# Designing a minibinder against an archaeal CoA-binding protein

The target was a CoA-binding domain-containing protein from Thermoplasmatales archaeon I-plasma.

Target sequence: MSILVNENTRILVQGITGHQGSFNAIQMQKFGSKVVAGTSPGKGGTEVSGIPVYNTVRDALVEKPNATFISVAAPYVLDAAKEAMYSGIDLIYILTEKVPYQDTMKIVSLANKLGKKVLGPNGPGATSPVLLQAWDNA

Starting binder sequence: SSRKRQIKMGIQIILLIYVQREKPPDITEVMEALADFFREQGINAYIDKDGNLVVILPDGEEVVVTRSEIEEYFEDLRRGLNQ

Predicted structure:
């Protein structure tokens, strides 16, 4: 199933310099995942746990990420998801809780239009993180 | 094997999502949610009588991830997050 992280997954962390973003990046490294880049506006050229940090997703494409884990604050998640999808990232994990419902619907609508897969956002009472995907649309 | 490792990596990523909730689910809820996650993806999965997650791959291979393995991962994440 294409939403599972595997040995070919190259992970971008958006919001990598925040407390949760750095925690997420470090834990995924410990799990044995390839965390190849992070983004945080204004922090390009720095590192988190040996992971190069870029100002934008587009700048981070030199590391050839194919999945993103979004750990920015809830009001910024929609813009972060759009940035990733328009930059060609195909698998979008949204780790942030309490994303406004309207923003979630816009993310889902865009992902459907672009053929992207989205897990999350994180939320109370949700048993499954899958919001939407269109991988079986043939 | 590599298939079991891939399933475990996916589980650990999903656990990372759950541990960051303001009110994280308990281990029983986590186990059922993991089974539901795989089933929603068209992957045959269930919780056996001992509370373990069983994932059945298309070739019939069974991958069993024990409740205690999953609980250990989850608790490790909780400890790390609270530091």
């Amino acid at each position: 199933m294409s939403i599972l992280v595997n040995e070919n997954t190259r992970i971008l962390v958006q919001g990598i310099t925040g407390h949760q973003g750095s925690f997420n990046a470090i834990q995924m490294q410990k799990f044995g995942s390839k965390v190849v880049a992070g983004t945080s506006p204004g922090k390009g050229g720095t590192e988190v746990s040996g992971i190069p940090v870029y100002n934008t997703v587009r700048d981070a494409l030199v590391e050839k990420p194919n999945a993103t884990f979004i750990s920015v604050a809830a009001p910024y998640v929609l813009d972060a998801a759009k940035e990733a999808m328009y930059s060609g990232i195909d698998l979008i994990y949204i780790l942030t809780e309490k994303v406004p419902y309207q923003d979630t619907m816009k993310i889902v609508s865009l992902a459907n239009k672009l053929g992207k897969k989205v897990l999350g956002p994180n939320g109370p009472g949700a048993t499954s993180p899958v919001l939407l995907q269109a991988w079986d649309n043939a | 094997s590599s298939r079991k490792r891939q399933i475990k990596m996916g589980i650990q990523i999903i656990l990372l999502i759950y541990v960051q909730r303001e009110k994280p689910p308990d281990i029983t809820e986590v186990m059922e949610a993991l089974a539901d996650f795989f089933r929603e993806q068209g992957i045959n999965a269930y919780i056996d009588k001992d509370g373990n997650l069983v994932v059945i791959l298309p070739d019939g291979e069974e991958v069993v991830v024990t409740r205690s393995e999953i609980e250990e991962y989850f608790e490790d994440l909780r400890r790390g997050l609270n530091q």

All structures and outcomes here are model predictions, and none was tested experimentally.

## 1. Q12L

Relative to the starting design, Q12L was predicted to strongly favor complex formation. On binder helix 1, glutamine had touched only target F31, whereas leucine reached M28 as well, and a nonpolar side chain probably suited that greasy pair better. Binder R5 and K8 also came against F31, while I13 and L77 left it. This mutant became the running best.

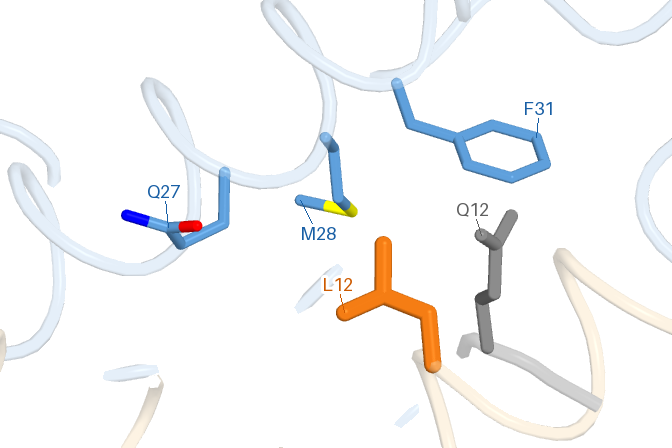
Q12L beside target Q27, M28 and F31, with the old side chain gray, the new one orange and target residues blue. Dashes in these pictures mark polar contacts in a single prediction; some don't hold up in repeat predictions, and the text doesn't count them.

## 2. Q41N

For Q41N, the model expected binding to fall sharply. The glutamine, on binder helix 2, had hydrogen-bonded to the backbone of target I3. Asparagine still touched I3 but lost the bond, presumably because it is a methylene shorter. The binder also shifted, and its R5 and K8 left target F31.

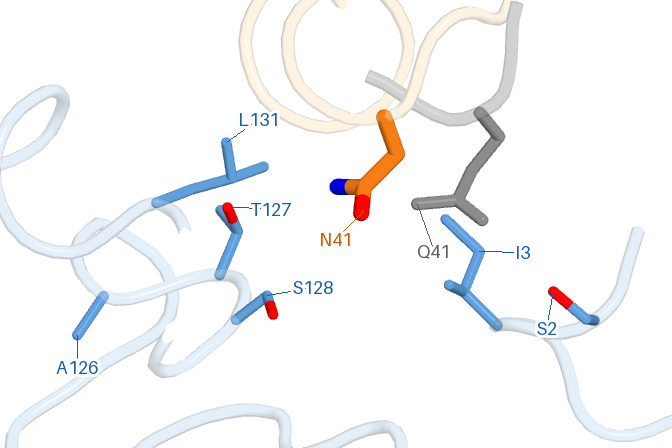
Q41N with target S2, I3 and A126 to S128.

## 3. L81Y

With L81Y, predicted affinity worsened greatly. On binder helix 3, leucine had rested against target Q20 and F23, its backbone hydrogen-bonded to H19. Tyrosine touched all of these and formed a hydrogen bond to Q20, but the backbone bond disappeared, as did the contact between binder F37 and target L4. The larger ring may have disturbed how the binder sat.

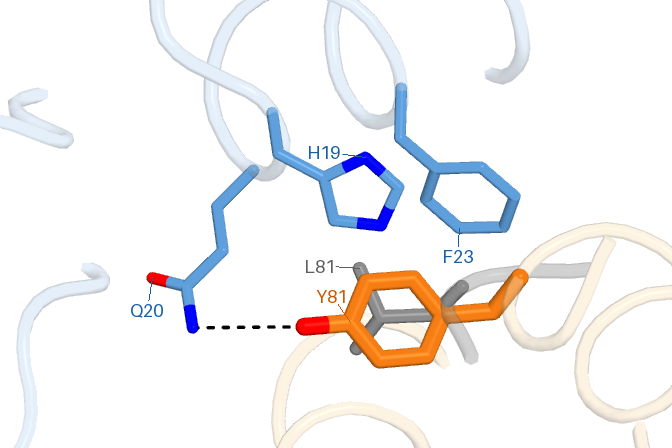
L81Y with target H19, Q20 and F23.

## 4. M9Q

Taken on its own, M9Q appeared in the model to disfavor binding heavily. Methionine, on binder helix 1, had spanned target V5, M28 and F31. Glutamine kept V5 but exchanged the other contacts for a hydrogen bond to the F31 backbone, apparently poor compensation for the lost hydrophobic packing.

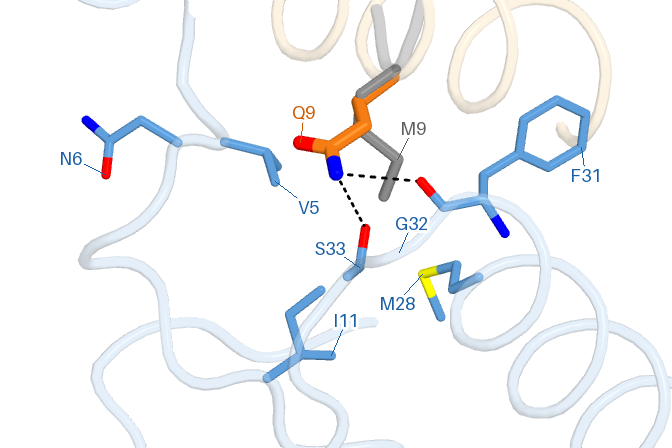
M9Q with target V5, M28, F31 and their neighbors.

## 5. E22Q

Checked in silico, E22Q looked like a major downgrade. In the loop after binder helix 1, glutamate had made a salt bridge with target K98 and a backbone hydrogen bond to E97. The mutant could not be placed reliably on the target. Since glutamine has nearly the same shape, the missing charge was the likely cause.

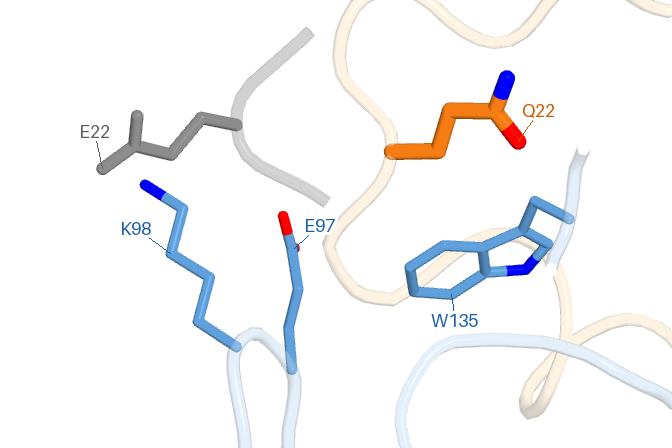
E22Q laid onto the earlier design's pose, with target E97, K98 and W135.

## 6. L77K

The thing to know about L77K is that it greatly weakened the predicted interaction. Leucine, on binder helix 3, had lain against target F23 and Q27, and with lysine the model found no convincing binding arrangement. Putting a charge into that snug contact probably carried a desolvation cost.

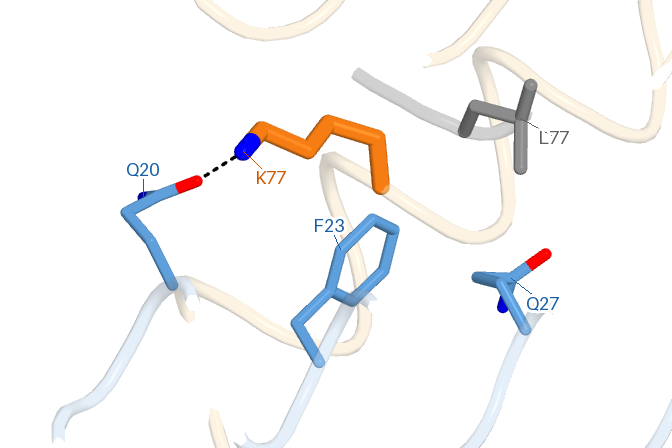
L77K with target Q20, F23 and Q27.

## 7. M9Y

Relative to the running best, M9Y was predicted to strongly disfavor complex formation. Of methionine's target partners, V5, M28 and F31, tyrosine retained only F31, and nearby binder R5, Q6 and K8 lost contacts too. Together with M9Q, this suggested that the site needed both nonpolar character and a slim, flexible shape.

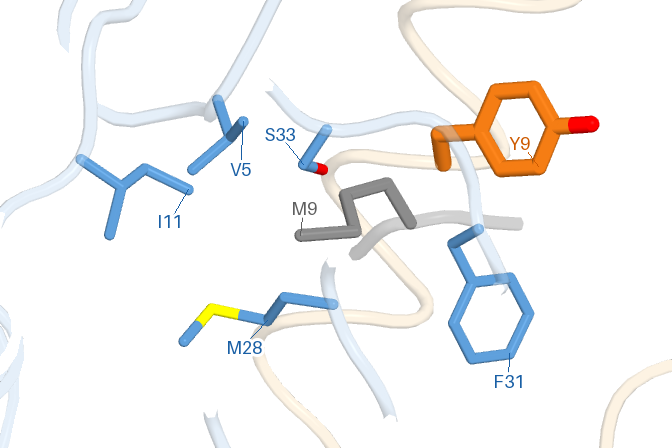
M9Y with target V5, I11, M28, F31 and S33.

## 8. L77R

For L77R, the model expected binding to drop steeply. As with lysine, no dependable complex emerged. Arginine can stack on aromatic rings, but the surface at target F23 and Q27 seemed to prefer compact leucine to either long, positive side chain.

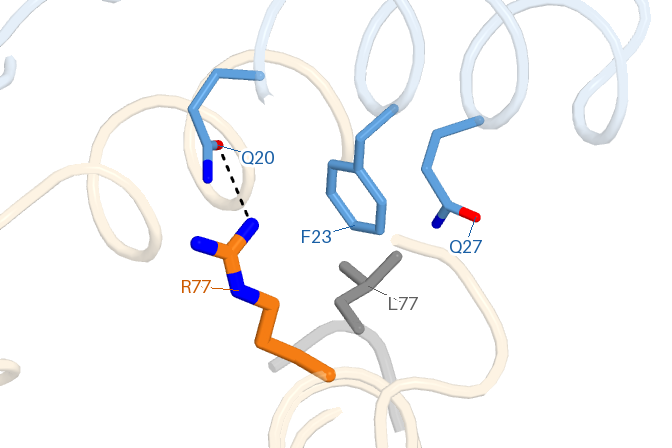
L77R with target Q20, F23 and Q27.

## 9. L12F

With L12F, predicted affinity worsened. Phenylalanine kept target M28 and F31 and added Q27, while binder I17 and R21 gained hydrogen bonds to target N122. However, binder R5 and K8 lost F31, and M9 lost M28. Position 12 apparently wanted a hydrophobic residue small enough not to crowd its neighbors.

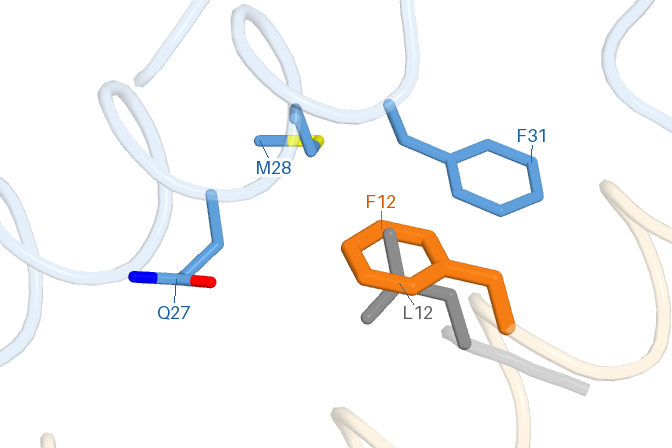
L12F with target Q27, M28 and F31.

## 10. K8V

Taken on its own, K8V appeared in the model to disfavor binding substantially. The lysine on binder helix 1 had leaned against target F31, whereas valine made no lasting contact, and binder R5, Q6 and M9 also lost interactions. Valine's shorter reach and poorer helix propensity could both have contributed.

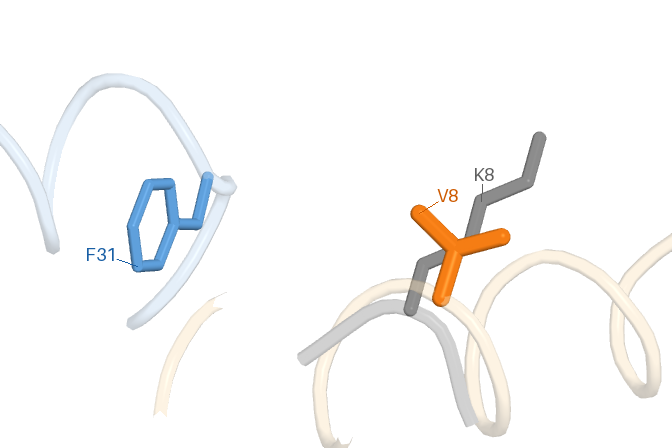
K8V with target F31.

## 11. Q20L

Checked in silico, Q20L looked like a severe downgrade. Binder Q20, at the end of helix 1, had touched the target's own Q20 and hydrogen-bonded to N24. Leucine's side chain cannot make that bond, which may explain why the model could not dock the mutant with any certainty.

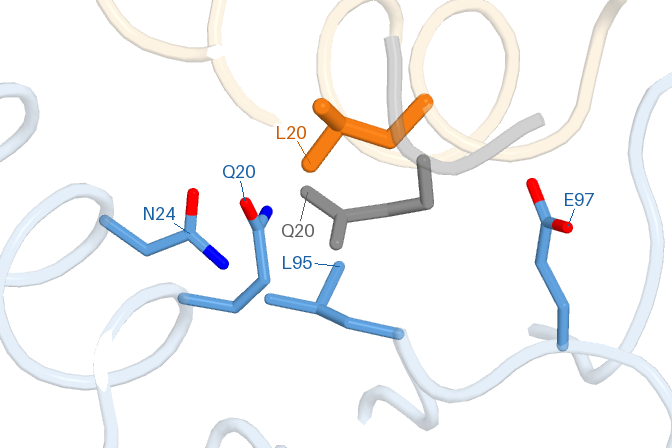
Binder Q20L with target Q20, N24, L95 and E97.

## 12. F38K

The thing to know about F38K is that it markedly weakened the predicted interaction, leaving no trustworthy placement. F38, on binder helix 2, had only grazed target L4, too little contact to explain the result. The ring may instead have supported the binder's own core, where lysine would fit poorly.

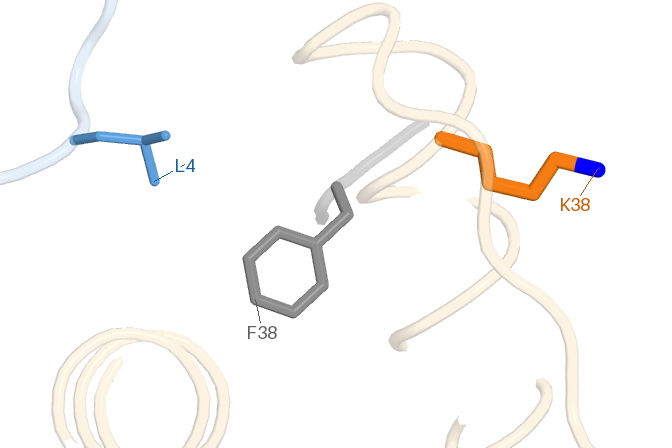
F38K laid onto the earlier design's pose, with target L4.

## 13. I17M

Relative to the running best, I17M was predicted to favor complex formation. Isoleucine, on binder helix 1, had contacted target L95, and methionine kept that contact while extending to L119. The longer, unbranched side chain probably filled this hydrophobic site more fully. The substitution joined Q12L in the running best.

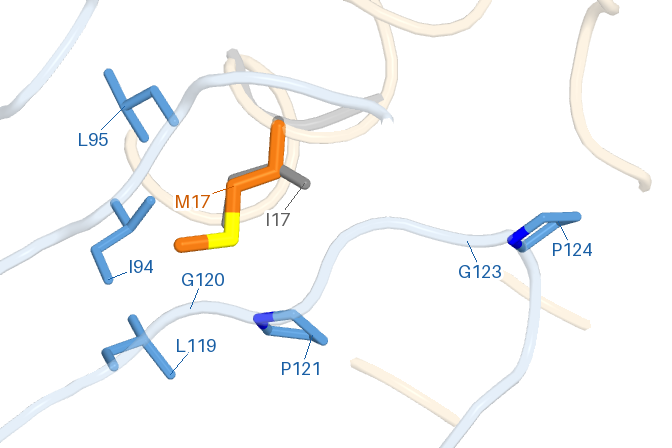
I17M with target I94, L95, L119 and the adjoining loop.

## 14. Y73M

For Y73M, the model expected binding to fall. Tyrosine, on binder helix 3, had no persistent target contact, and methionine merely brushed target F31. Elsewhere, binder R21 gained a hydrogen bond to target N122, but binder Q41 lost its bond to target I3, and binder L81 left target Q20. The effect was probably indirect, perhaps through the packing of the binder's helices.

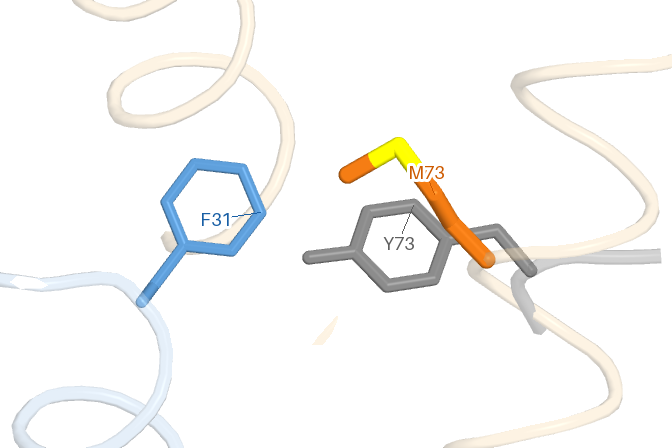
Y73M with target F31.

## 15. Q20L

With Q20L, now in the I17M background, predicted affinity again worsened greatly. The binder glutamine had been touching target L95 as well as Q20 and hydrogen-bonding to N24. Even with that hydrophobic neighbor available, leucine gave no credible complex, again pointing to the hydrogen bond.

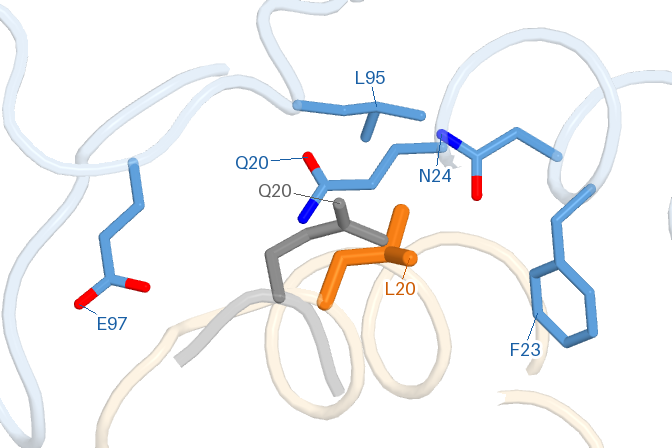
Binder Q20L laid onto the earlier design's pose, with target Q20, F23, N24, L95 and E97.

## 16. E29Y

Taken on its own, E29Y appeared in the model to disfavor binding strongly. The glutamate on binder helix 2 had sat against target G125 and hydrogen-bonded to its backbone. With tyrosine, the binder's position became uncertain, possibly because the bulky ring could not reproduce that close polar contact.

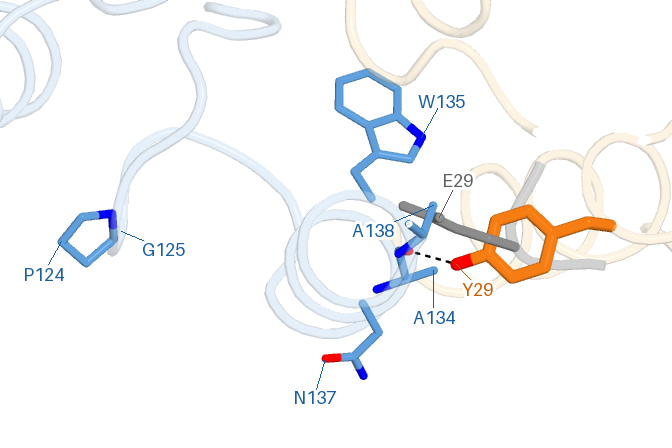
E29Y with target P124, G125, W135 and nearby residues.

## 17. G80E

Checked in silico, G80E looked like an upgrade. Glycine, on binder helix 3, had scarcely reached target F23. Glutamate lay against that ring, hydrogen-bonded to Q27 and formed a salt bridge with K30, while binder M17 and R21 gained hydrogen bonds to target N122. The new polar pairings probably helped, and replacing glycine may also have steadied the helix. The substitution was kept.

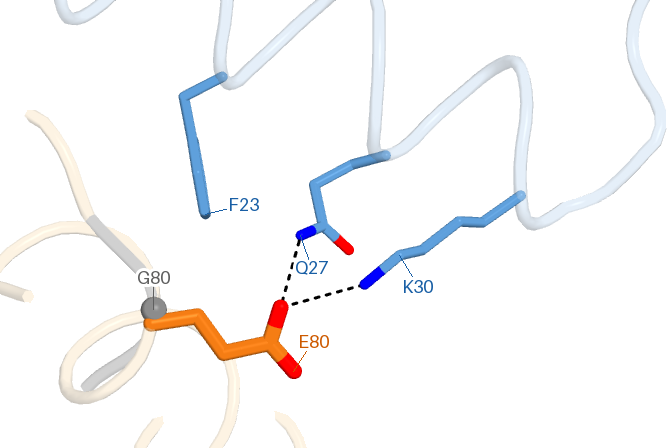
G80E with target F23, Q27 and K30.

## The final design and what the target wants

The best design overall combined Q12L, I17M and G80E, and was predicted to bind far better than the starting design, with a confidently modelled interface.

Final binder sequence: SSRKRQIKMGILIILLMYVQREKPPDITEVMEALADFFREQGINAYIDKDGNLVVILPDGEEVVVTRSEIEEYFEDLRRELNQ

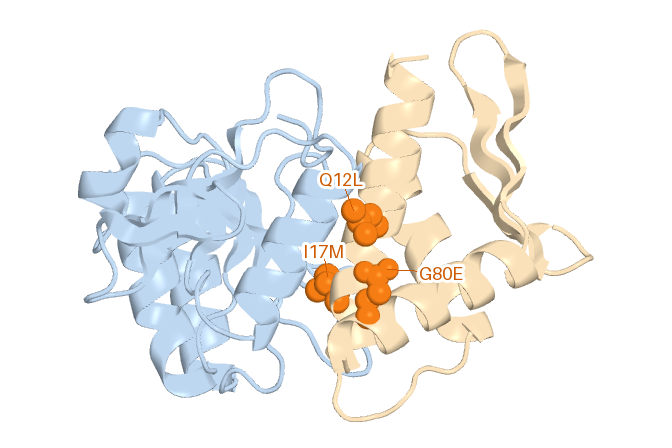
The final complex, with the target pale blue, the binder pale orange and the side chains that differ from the start as orange spheres.

The predictions favored a hydrophobic center on binder helix 1, built from side chains of the right size. Methionine at 9 and leucine at 12 covered target M28 and F31, and methionine at 17 reached target L95 and L119. Leucines at 77 and 81 were preferred against target F23. Binder I13, L16 and F37 also lined the interface, though they were never varied.

Around this center, the model favored polar groups with enough reach: binder Q20 for target N24, Q41 for the target I3 backbone, and glutamates at 22 and 80 for target K98 and K30. It also favored retaining binder K8, E29, F38 and Y73, although their direct contacts were modest or not consistently seen.

The changes to avoid, according to the predictions, were aromatic rings at binder positions 9, 12, 29 and 81, glutamine at 9 or 12, positive charge at 38 or 77, and shortening or neutralizing the polar anchors. A new contact was no guarantee of improvement, particularly when neighboring residues lost theirs.